# A minibinder against the arsenic resistance regulator ArsR1

The target was ArsR1, an arsenic resistance transcriptional regulator from Thermaceae, possibly represented here by one domain. Its binding site was a largely helical surface, assembled from the two ends of the chain, where leucines lay among charged side chains.

Target sequence: MNEALAVLRLKALADPARLRLVKILAELPDEHTVCDPRCGDVYGVCFCHLEESLGLSAPTVSHHLKVLREAGLIEVVRVGKWSYYRLNPAGLEGLLSTLGELRSTHRATALRKAR

The starting binder, 94 residues long: SLERVLAEALVYILRSAVAVDDAEERDVYFEMADYVLRILANSPSEELRPYLEEGIRIAERGMERFSDSERPFHRFQRLKGKARRVLRLIEEQQ

Backbone model:
Amino acid sequence: MNEALAVLRLKALADPARLRLVKILAELPDEHTVCDPRCGDVYGVCFCHLEESLGLSAPTVSHHLKVLREAGLIEVVRVGKWSYYRLNPAGLEGLLSTLGELRSTHRATALRKAR
Amino acid sequence: SLERVLAEALVYILRSAVAVDDAEERDVYFEMADYVLRILANSPSEELRPYLEEGIRIAERGMERFSDSERPFHRFQRLKGKARRVLRLIEEQQ
Repeated sequence: MNEALAVLRLKALADPARLRLVKILAELPDEHTVCDPRCGDVYGVCFCHLEESLGLSAPTVSHHLKVLREAGLIEVVRVGKWSYYRLNPAGLEGLLSTLGELRSTHRATALRKAR
Repeated sequence: SLERVLAEALVYILRSAVAVDDAEERDVYFEMADYVLRILANSPSEELRPYLEEGIRIAERGMERFSDSERPFHRFQRLKGKARRVLRLIEEQQ
């Protein structure tokens, strides 16, 4: 597992605005979550709602979203001229898996198999 | 909750920092612990207390192991202080 990636992701979460963004996206609030009308697939939450939720300027929210996206914690879905934001399912799971390996590092070392 | 999982991870991060011989690897664990404590300070809650208390005990063991090594000693001392700060924030919510 990549500790450098874990540090990057923890750093991205170590800001109150970014932590709140991740929590909003994890909840997928029904009223503010946009879905594809044809298949029901979730696009995500629109930028304007995230801006309103944080009470921060648009450039500031955009910066925080960029930091989270570059850490692989969220993704953007573009539909026409609109952008929607959602969690990257592998991002948080990957972070927690890396941290969980520290708990079992000594027990798991003998069980690691070459592949 | 995410915070509870991270508080539990803090315990194992600090144990790794105490145990590892390589200074560069230890610095990675210090950095992880620092960011975790910043996350917990931004969202303190009572469920974090037992993990923070255990983390403090581990940081004290790190200070003891590295009593003759200025840099790791002070890194553990600073992490101990940050954990105590989160405990104070938890108390202030009540």

All structures and binding changes here are a computer model's predictions, not experimental observations.

At the start, the binder's first helix lay against target Leu99, Leu102 and Arg103, while its second covered the stretch from target Glu3 to Leu19. Each round changed one or more binder residues in the working design, the best so far, and was compared with it.

## The two contact helices

Round 1 changed Glu8 to Tyr, Met32 to Trp and Tyr35 to Glu, and the variant was predicted to bind far worse. It had no reliable placement on the target. Glu8 had formed a salt bridge with target Arg103, while Met32 and Tyr35 had shared target Val7 and Leu10. Losing an ion pair, adding bulk and putting a charge on a nonpolar patch could each have contributed.

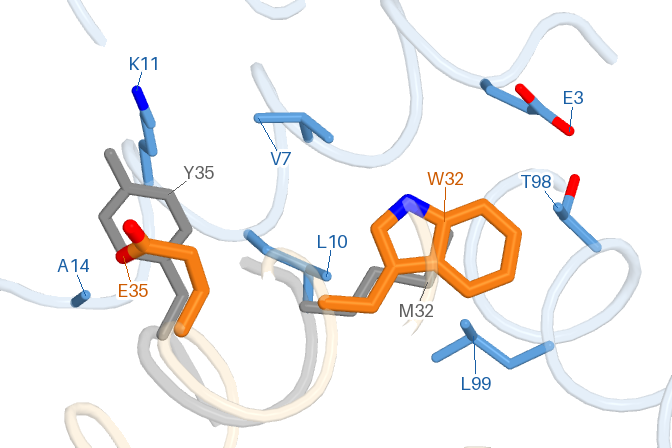
Binder Met32 to Trp and Tyr35 to Glu near target Val7, Leu10 and Lys11, with old side chains gray, new ones orange and target residues blue. The close-ups each come from a single predicted structure, whose polar contacts are dashed; the text goes by what most predictions agree on, which may be fewer bonds.

In round 2, Tyr35 to His with Ser69 to Asp left predicted binding about the same. The smaller ring kept target Leu10 and Lys11 but gave up Val7 and Ala14, suggesting that partial cover of this patch could suffice. Binder position 69 had no lasting contact in either form. The starting sequence remained the working design.

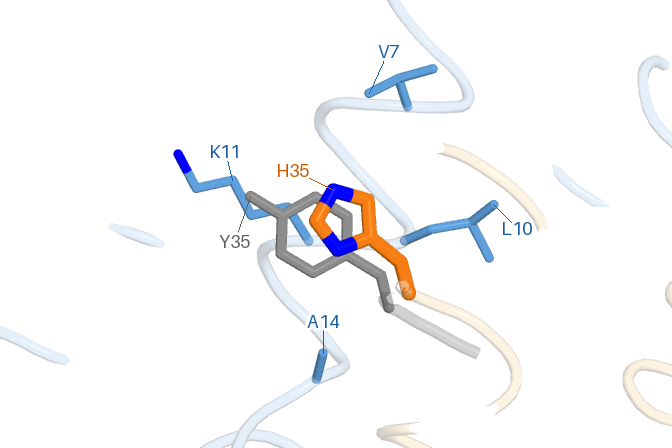
Binder Tyr35 to His, with target Val7, Leu10, Lys11 and Ala14.

Round 3 combined Leu2 to Gln, Tyr12 to Trp and Val36 to Tyr, giving a binder predicted to bind far worse. Leu2 had grazed target Leu19, Leu92 and Leu96, Tyr12 had rested on target Leu102 and Arg103, and Val36 had met target Leu10. The binder now sat differently, and none of the replacements held a steady contact. No single change could be blamed.

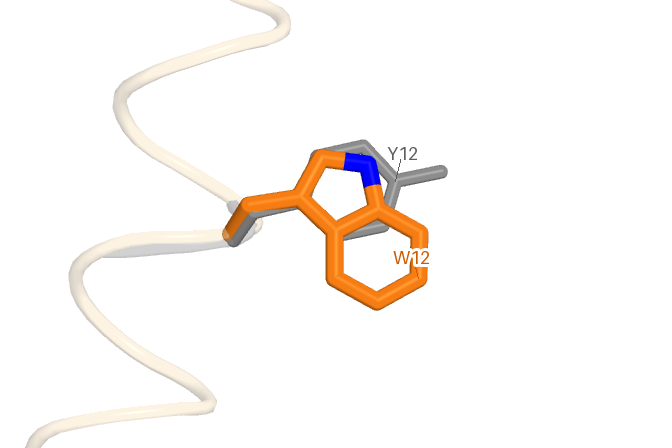
Binder Tyr12 to Trp, with the old binder laid onto the new pose and no target residue near enough to draw.

With Glu3 to Phe, Met32 to Asp and Ser43 to Thr, round 4 was predicted to bind far worse. No convincing complex emerged. Binder Glu3 and Ser43 had both engaged target Lys23, by a salt bridge and a hydrogen bond respectively. Asp32 would also have put a carboxylate beside target Leu10 and the like-charged target Glu3, a plausible cost.

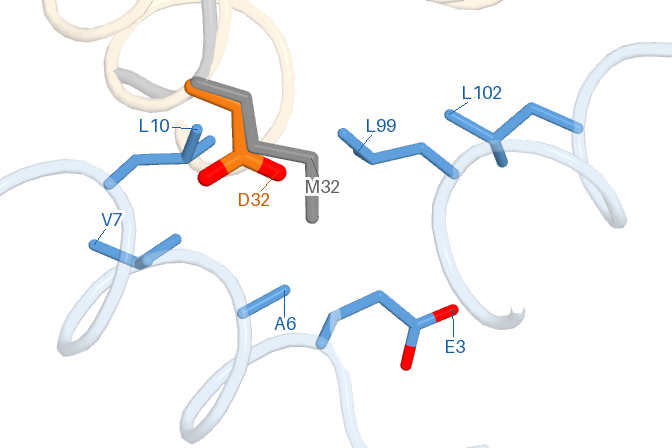
Binder Met32 to Asp, laid onto the earlier pose, near target Glu3, Val7 and Leu10.

Round 5 paired Ala9 to Met with Met32 to Trp and was predicted to bind worse. Met9 kept target Leu99 and added Gly100. Trp32 retained target Glu3 and Leu10 and reached Ala6, Thr98, Leu99 and Leu102, but both it and binder Tyr35 lost target Val7. The extra bulk may have disturbed the fit even as it touched more surface.

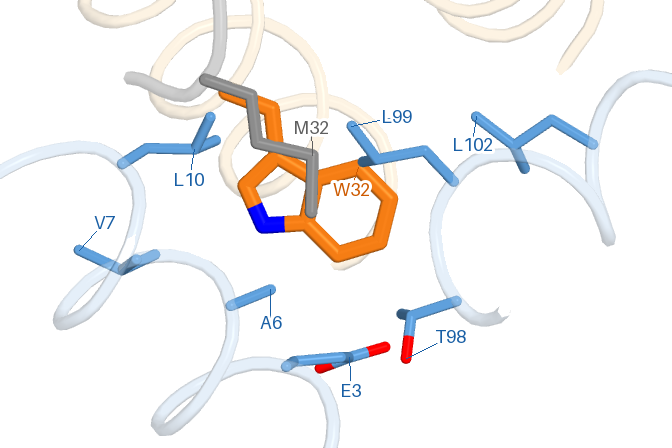
Binder Met32 to Trp among target Glu3, Ala6, Val7, Leu10, Leu99 and Leu102.

Glu8 to Ala, Tyr12 to Glu and Ala83 to Val made up round 6, which was predicted to bind far worse. Its position on the target was uncertain. The changes removed both the acid that had paired with target Arg103 and the ring that had covered target Leu102 and Arg103. These seemed likelier causes than binder position 83, which had made no stable contact.

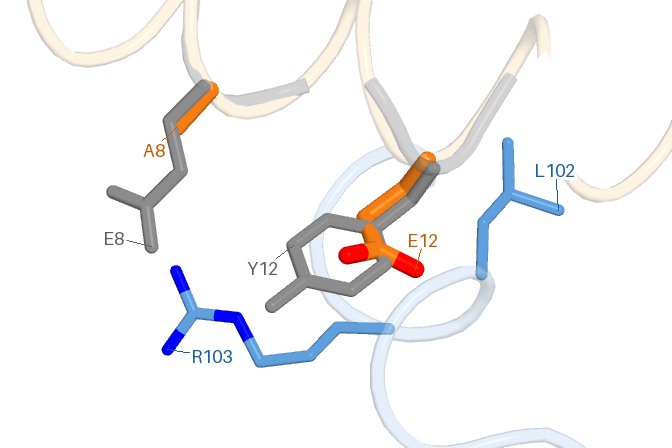
Binder Tyr12 to Glu and Glu8 to Ala, laid onto the earlier pose, beside target Leu102 and Arg103.

Round 7 introduced Tyr12 to Gln, Tyr35 to Asp and Arg38 to Trp. This variant, too, was predicted to bind far worse, and it could not be docked with confidence. The tyrosines had covered target Leu102 and Leu10, and smaller polar groups would shield those leucines poorly. The effect of Trp38, replacing an arginine that lay on target Ala14, could not be separated out.

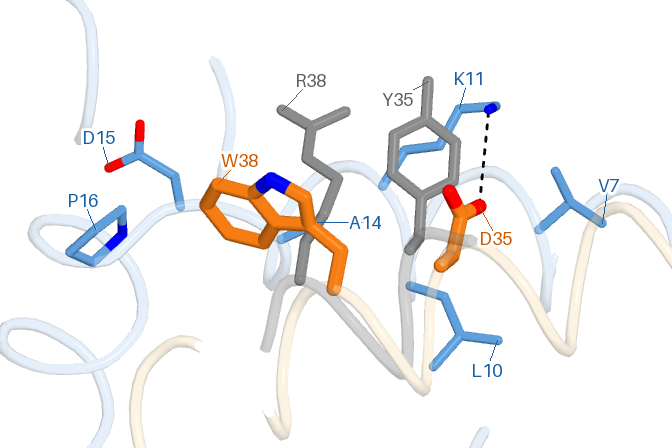
Binder Tyr35 to Asp and Arg38 to Trp near target Leu10, Lys11, Ala14 and Pro16.

## Around target Ala14 and His106

Round 8 changed Arg15 to Gln and Arg38 to Gln, and the pair was predicted to bind better. Gln15 settled against target His106, where the arginine had made no steady contact. Gln38 stayed on target Ala14 and added a hydrogen bond to its backbone. Elsewhere, binder Tyr29 gained a hydrogen bond to target Glu3, and binder Ile13 lost target Leu102. Neutral amides may have suited a site already carrying lysines and arginines, though neither was tested alone. This became the working design.

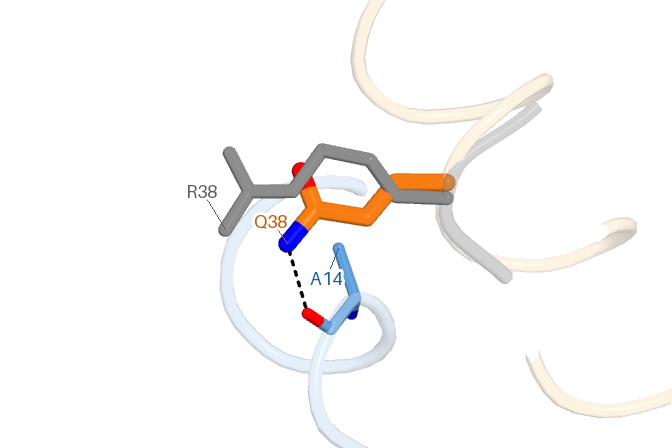
Binder Arg38 to Gln beside target Ala14.

In round 9, Leu2 to Lys, Tyr35 to Phe and Asn42 to Gln yielded a variant predicted to bind far worse. It found no dependable binding position. Phe kept a ring for the patch around target Leu10, and Gln merely lengthened the amide that had met target Pro16. Placing lysine beside target Leu19, Leu92 and Leu96 was chemically the harshest change, although that did not prove it responsible.

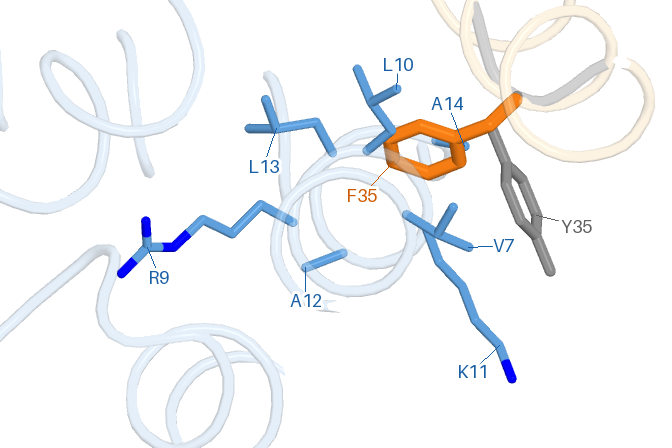
Binder Tyr35 to Phe, laid onto the earlier pose, near target Val7, Leu10, Lys11 and Ala14.

Round 10, Gln15 to Asp with Val36 to Glu, was predicted to bind worse. Asp15 stayed against target His106 and even gained a hydrogen bond to it, while Glu36 took the valine's place on target Leu10. Stripping water from a carboxylate to press it against leucine may have cost more than the new bond returned.

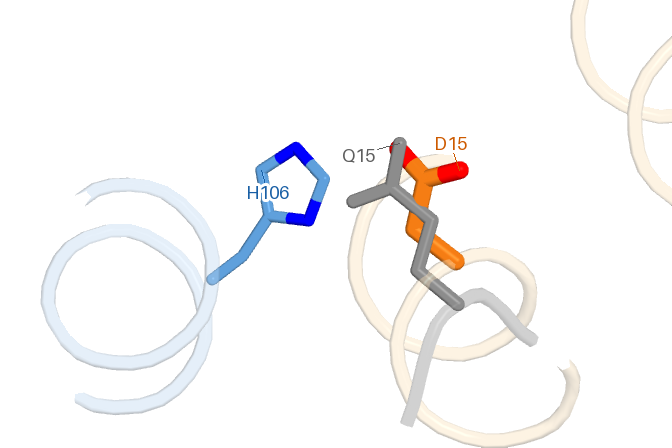
Binder Gln15 to Asp beside target His106.

Ala9 to Phe, Met32 to Leu and Asn42 to Thr followed in round 11, and together they were predicted to bind far worse. Phe9 spread from target Leu99 onto Leu96, Gly100 and Arg103. Leu32 kept target Val7 and Leu10 but exchanged Glu3 for Ala6, and Thr42 stayed on target Pro16. Binder Ile13 regained target Leu102, but the hydrogen bonds from binder Tyr29 and Gln38 disappeared, as did Tyr35's contact with target Ala14. The ring at position 9 may have levered the second helix out of place.

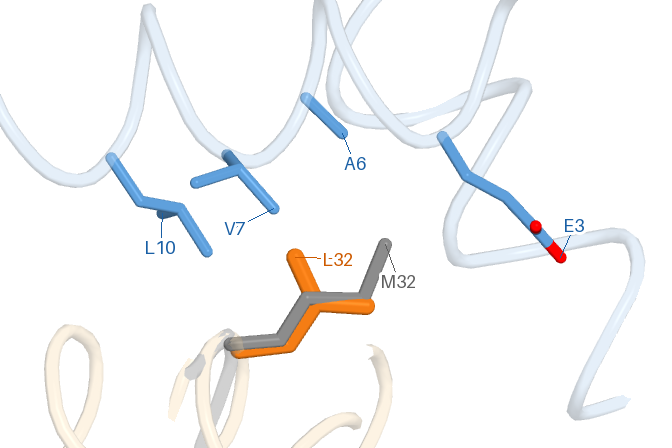
Binder Met32 to Leu, with target Glu3, Ala6, Val7 and Leu10.

## The target's C-terminal helix and the binder's outer surface

Round 12 tested Lys80 to Ala alone, with essentially no change in predicted binding. Neither side chain, on the binder's fourth helix, engaged the target consistently, and the working design kept its lysine.

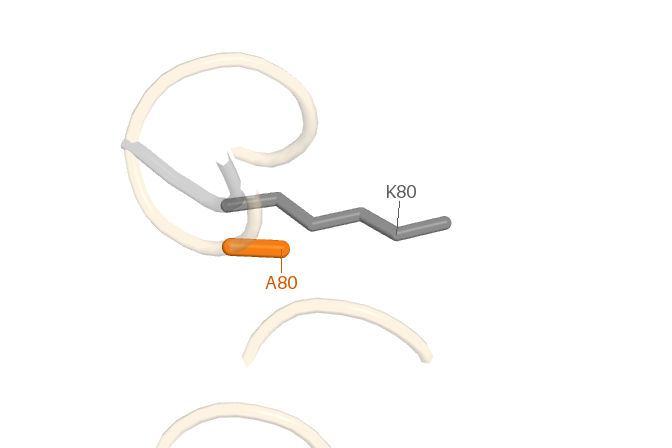
Binder Lys80 to Ala, with no target residue close enough to show.

Ser16 to Asn, the only change in round 13, was predicted to bind better. The serine had hydrogen-bonded to target His106. Asparagine instead bonded to the backbone of target Leu102 and lay against Thr105 and His106, while binder Val5 picked up target Leu96. The longer amide probably reached a main-chain partner while filling more space along the helix. Asn16 joined the working design.

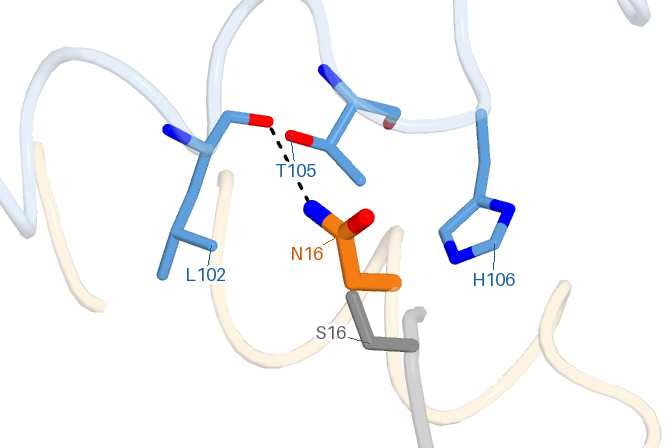
Binder Ser16 to Asn, with target Leu102, Thr105 and His106.

Round 14 made Tyr12 to Arg, Ile13 to Lys and Tyr29 to Lys, a combination predicted to bind far worse. All three original residues had touched target Leu102, and none of their replacements did. Arg12 and Lys29 formed salt bridges with target Glu101 and Glu3 respectively, and Lys13 bonded to the backbone of target Thr98 while keeping Leu99. Binder Asn16 lost its backbone bond, and binder Glu8 came close to the like-charged target Glu101. The new ion pairs apparently could not replace the nonpolar packing.

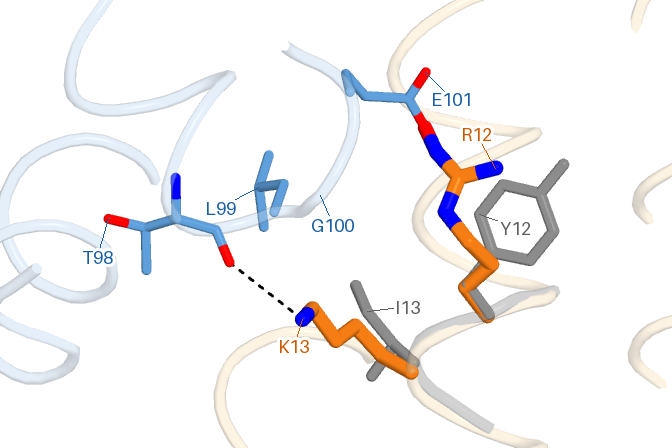
Binder Tyr12 to Arg and Ile13 to Lys near target Thr98, Leu99 and Glu101, with the old binder laid onto the new pose.

In round 15, Glu24 to Ala was predicted to bind about as well as the working design and was not kept. Although on the binder's second helix, this position had no persistent target contact before or after.

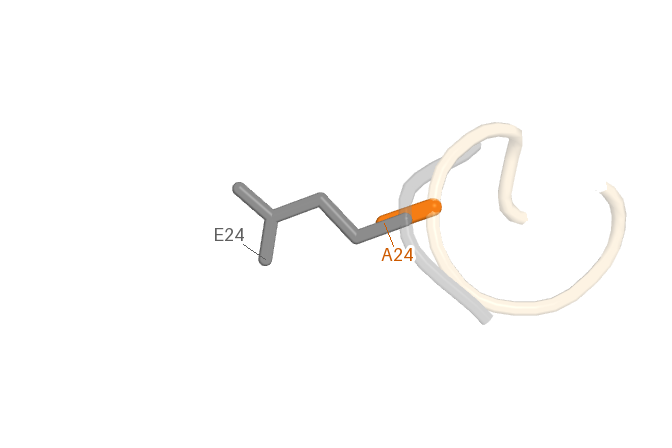
Binder Glu24 to Ala, with no target residue within drawing range.

## From target Lys23 across to Arg103

Round 16 brought Glu3 to Val, Val20 to Thr and Gln38 to Glu, leaving predicted binding much as it was. Binder Val3 traded the salt bridge with target Lys23 for contact with Leu19. Glu38 stayed on target Ala14 without the backbone bond, and position 20 remained uninvolved. Meanwhile, binder Asp21 paired with target Lys113, and binder Asn16 bonded to the backbone of target His106. Gains may have offset losses, and the working design stood.

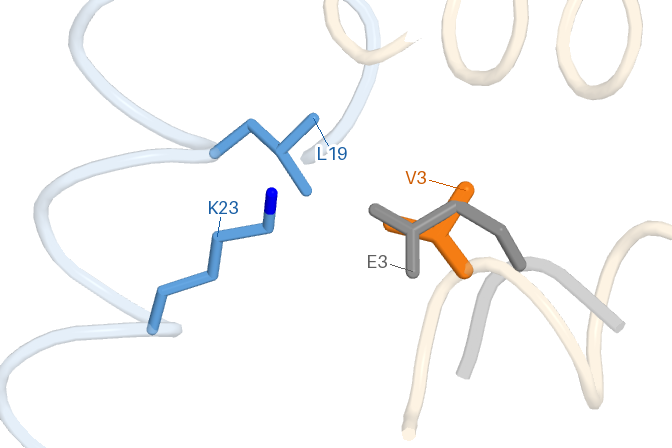
Binder Glu3 to Val, with target Leu19 and Lys23.

Round 17 changed Ala9 to Leu, Glu31 to Asn and Gln38 to Met, and was predicted to bind neither better nor worse. Leu9 occupied alanine's spot on target Leu99, although binder Ile13 lost that contact and Met32 gained it. Asn31 only brushed target Val7, which the glutamate had leaned on, and Met38 met target Ala14 without a hydrogen bond. Position 9 could therefore accept some growth, at least in this combination. None of these changes was carried forward.

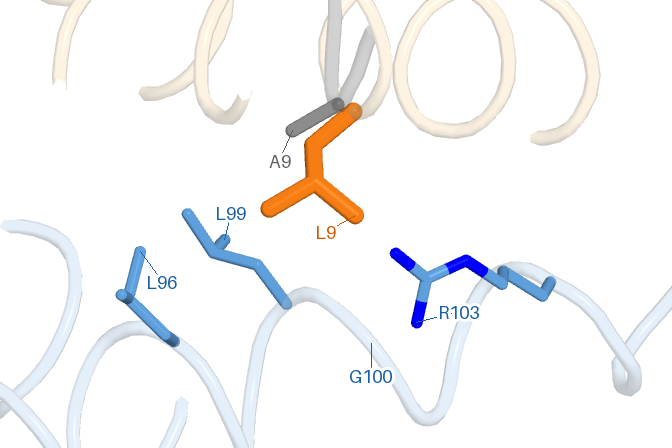
Binder Ala9 to Leu near target Leu96, Leu99, Gly100 and Arg103.

In round 18, Val5 to Gln, Tyr12 to Trp and Lys82 to Ala gave a variant predicted to bind better, and all were kept. Trp12 retained target Leu102 and Arg103 and extended over Leu99 and Gly100. Gln5 stayed on target Leu96, position 82 remained out of contact, and binder Leu2 gained packing against target Leu92. The broad indole, lying over a glycine that leaves room on the helix, was the likeliest contributor, though it was not isolated. Its presence in round 3 suggests that the accompanying changes mattered greatly there.

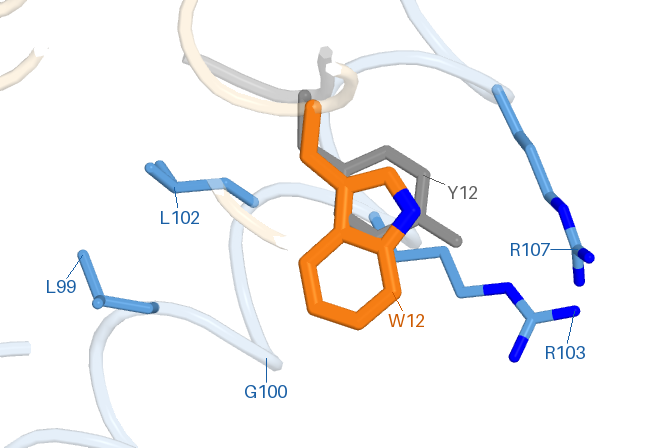
Binder Tyr12 to Trp, with target Leu99, Gly100, Leu102, Arg103 and Arg107.

## The interface as a whole

The round 18 design was the best overall, predicted to bind far better than the start and with a confidently modelled interface. It carried Gln5, Trp12, Gln15, Asn16, Gln38 and Ala82.

Final sequence: SLERQLAEALVWILQNAVAVDDAEERDVYFEMADYVLQILANSPSEELRPYLEEGIRIAERGMERFSDSERPFHRFQRLKGAARRVLRLIEEQQ

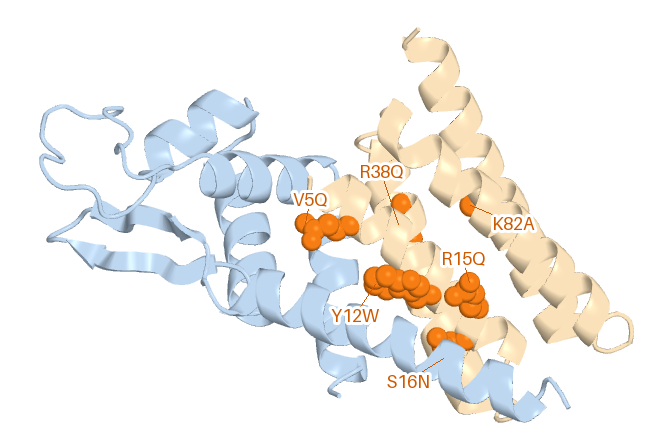
The final complex, with the target pale blue, the binder pale orange and side chains that differ from the start as orange spheres.

The predictions favor a binder that covers the target's leucines at both ends of its chain. On the binder's first helix, that means an aromatic at 12, Trp in the best design, over target Leu99 to Arg103. Ala9 and Ile13 sit on target Leu99, and Leu2 on target Leu92 and Leu96. On the second helix, the predictions favor Tyr29 on target Leu102, with Met32, Val36, Ile39 and a ring at 35, Tyr or His, around target Leu10.

At the edges they favor neutral amides, most clearly binder Asn16 reaching the target's backbone, with Gln15 on target His106 and Gln38 on target Ala14. Position 38 looks permissive, since Glu and Met were tolerated and its backbone bond was absent from the final model. The salt bridge to target Lys23 also appears replaceable.

The changes to avoid are charged or small polar groups in place of the nonpolar contacts, replacements for Met32, and Met or Phe at binder position 9. These warnings all come from combined changes, so individual blame is uncertain. Extra contacts or salt bridges did not reliably improve predicted binding when the existing packing was disturbed.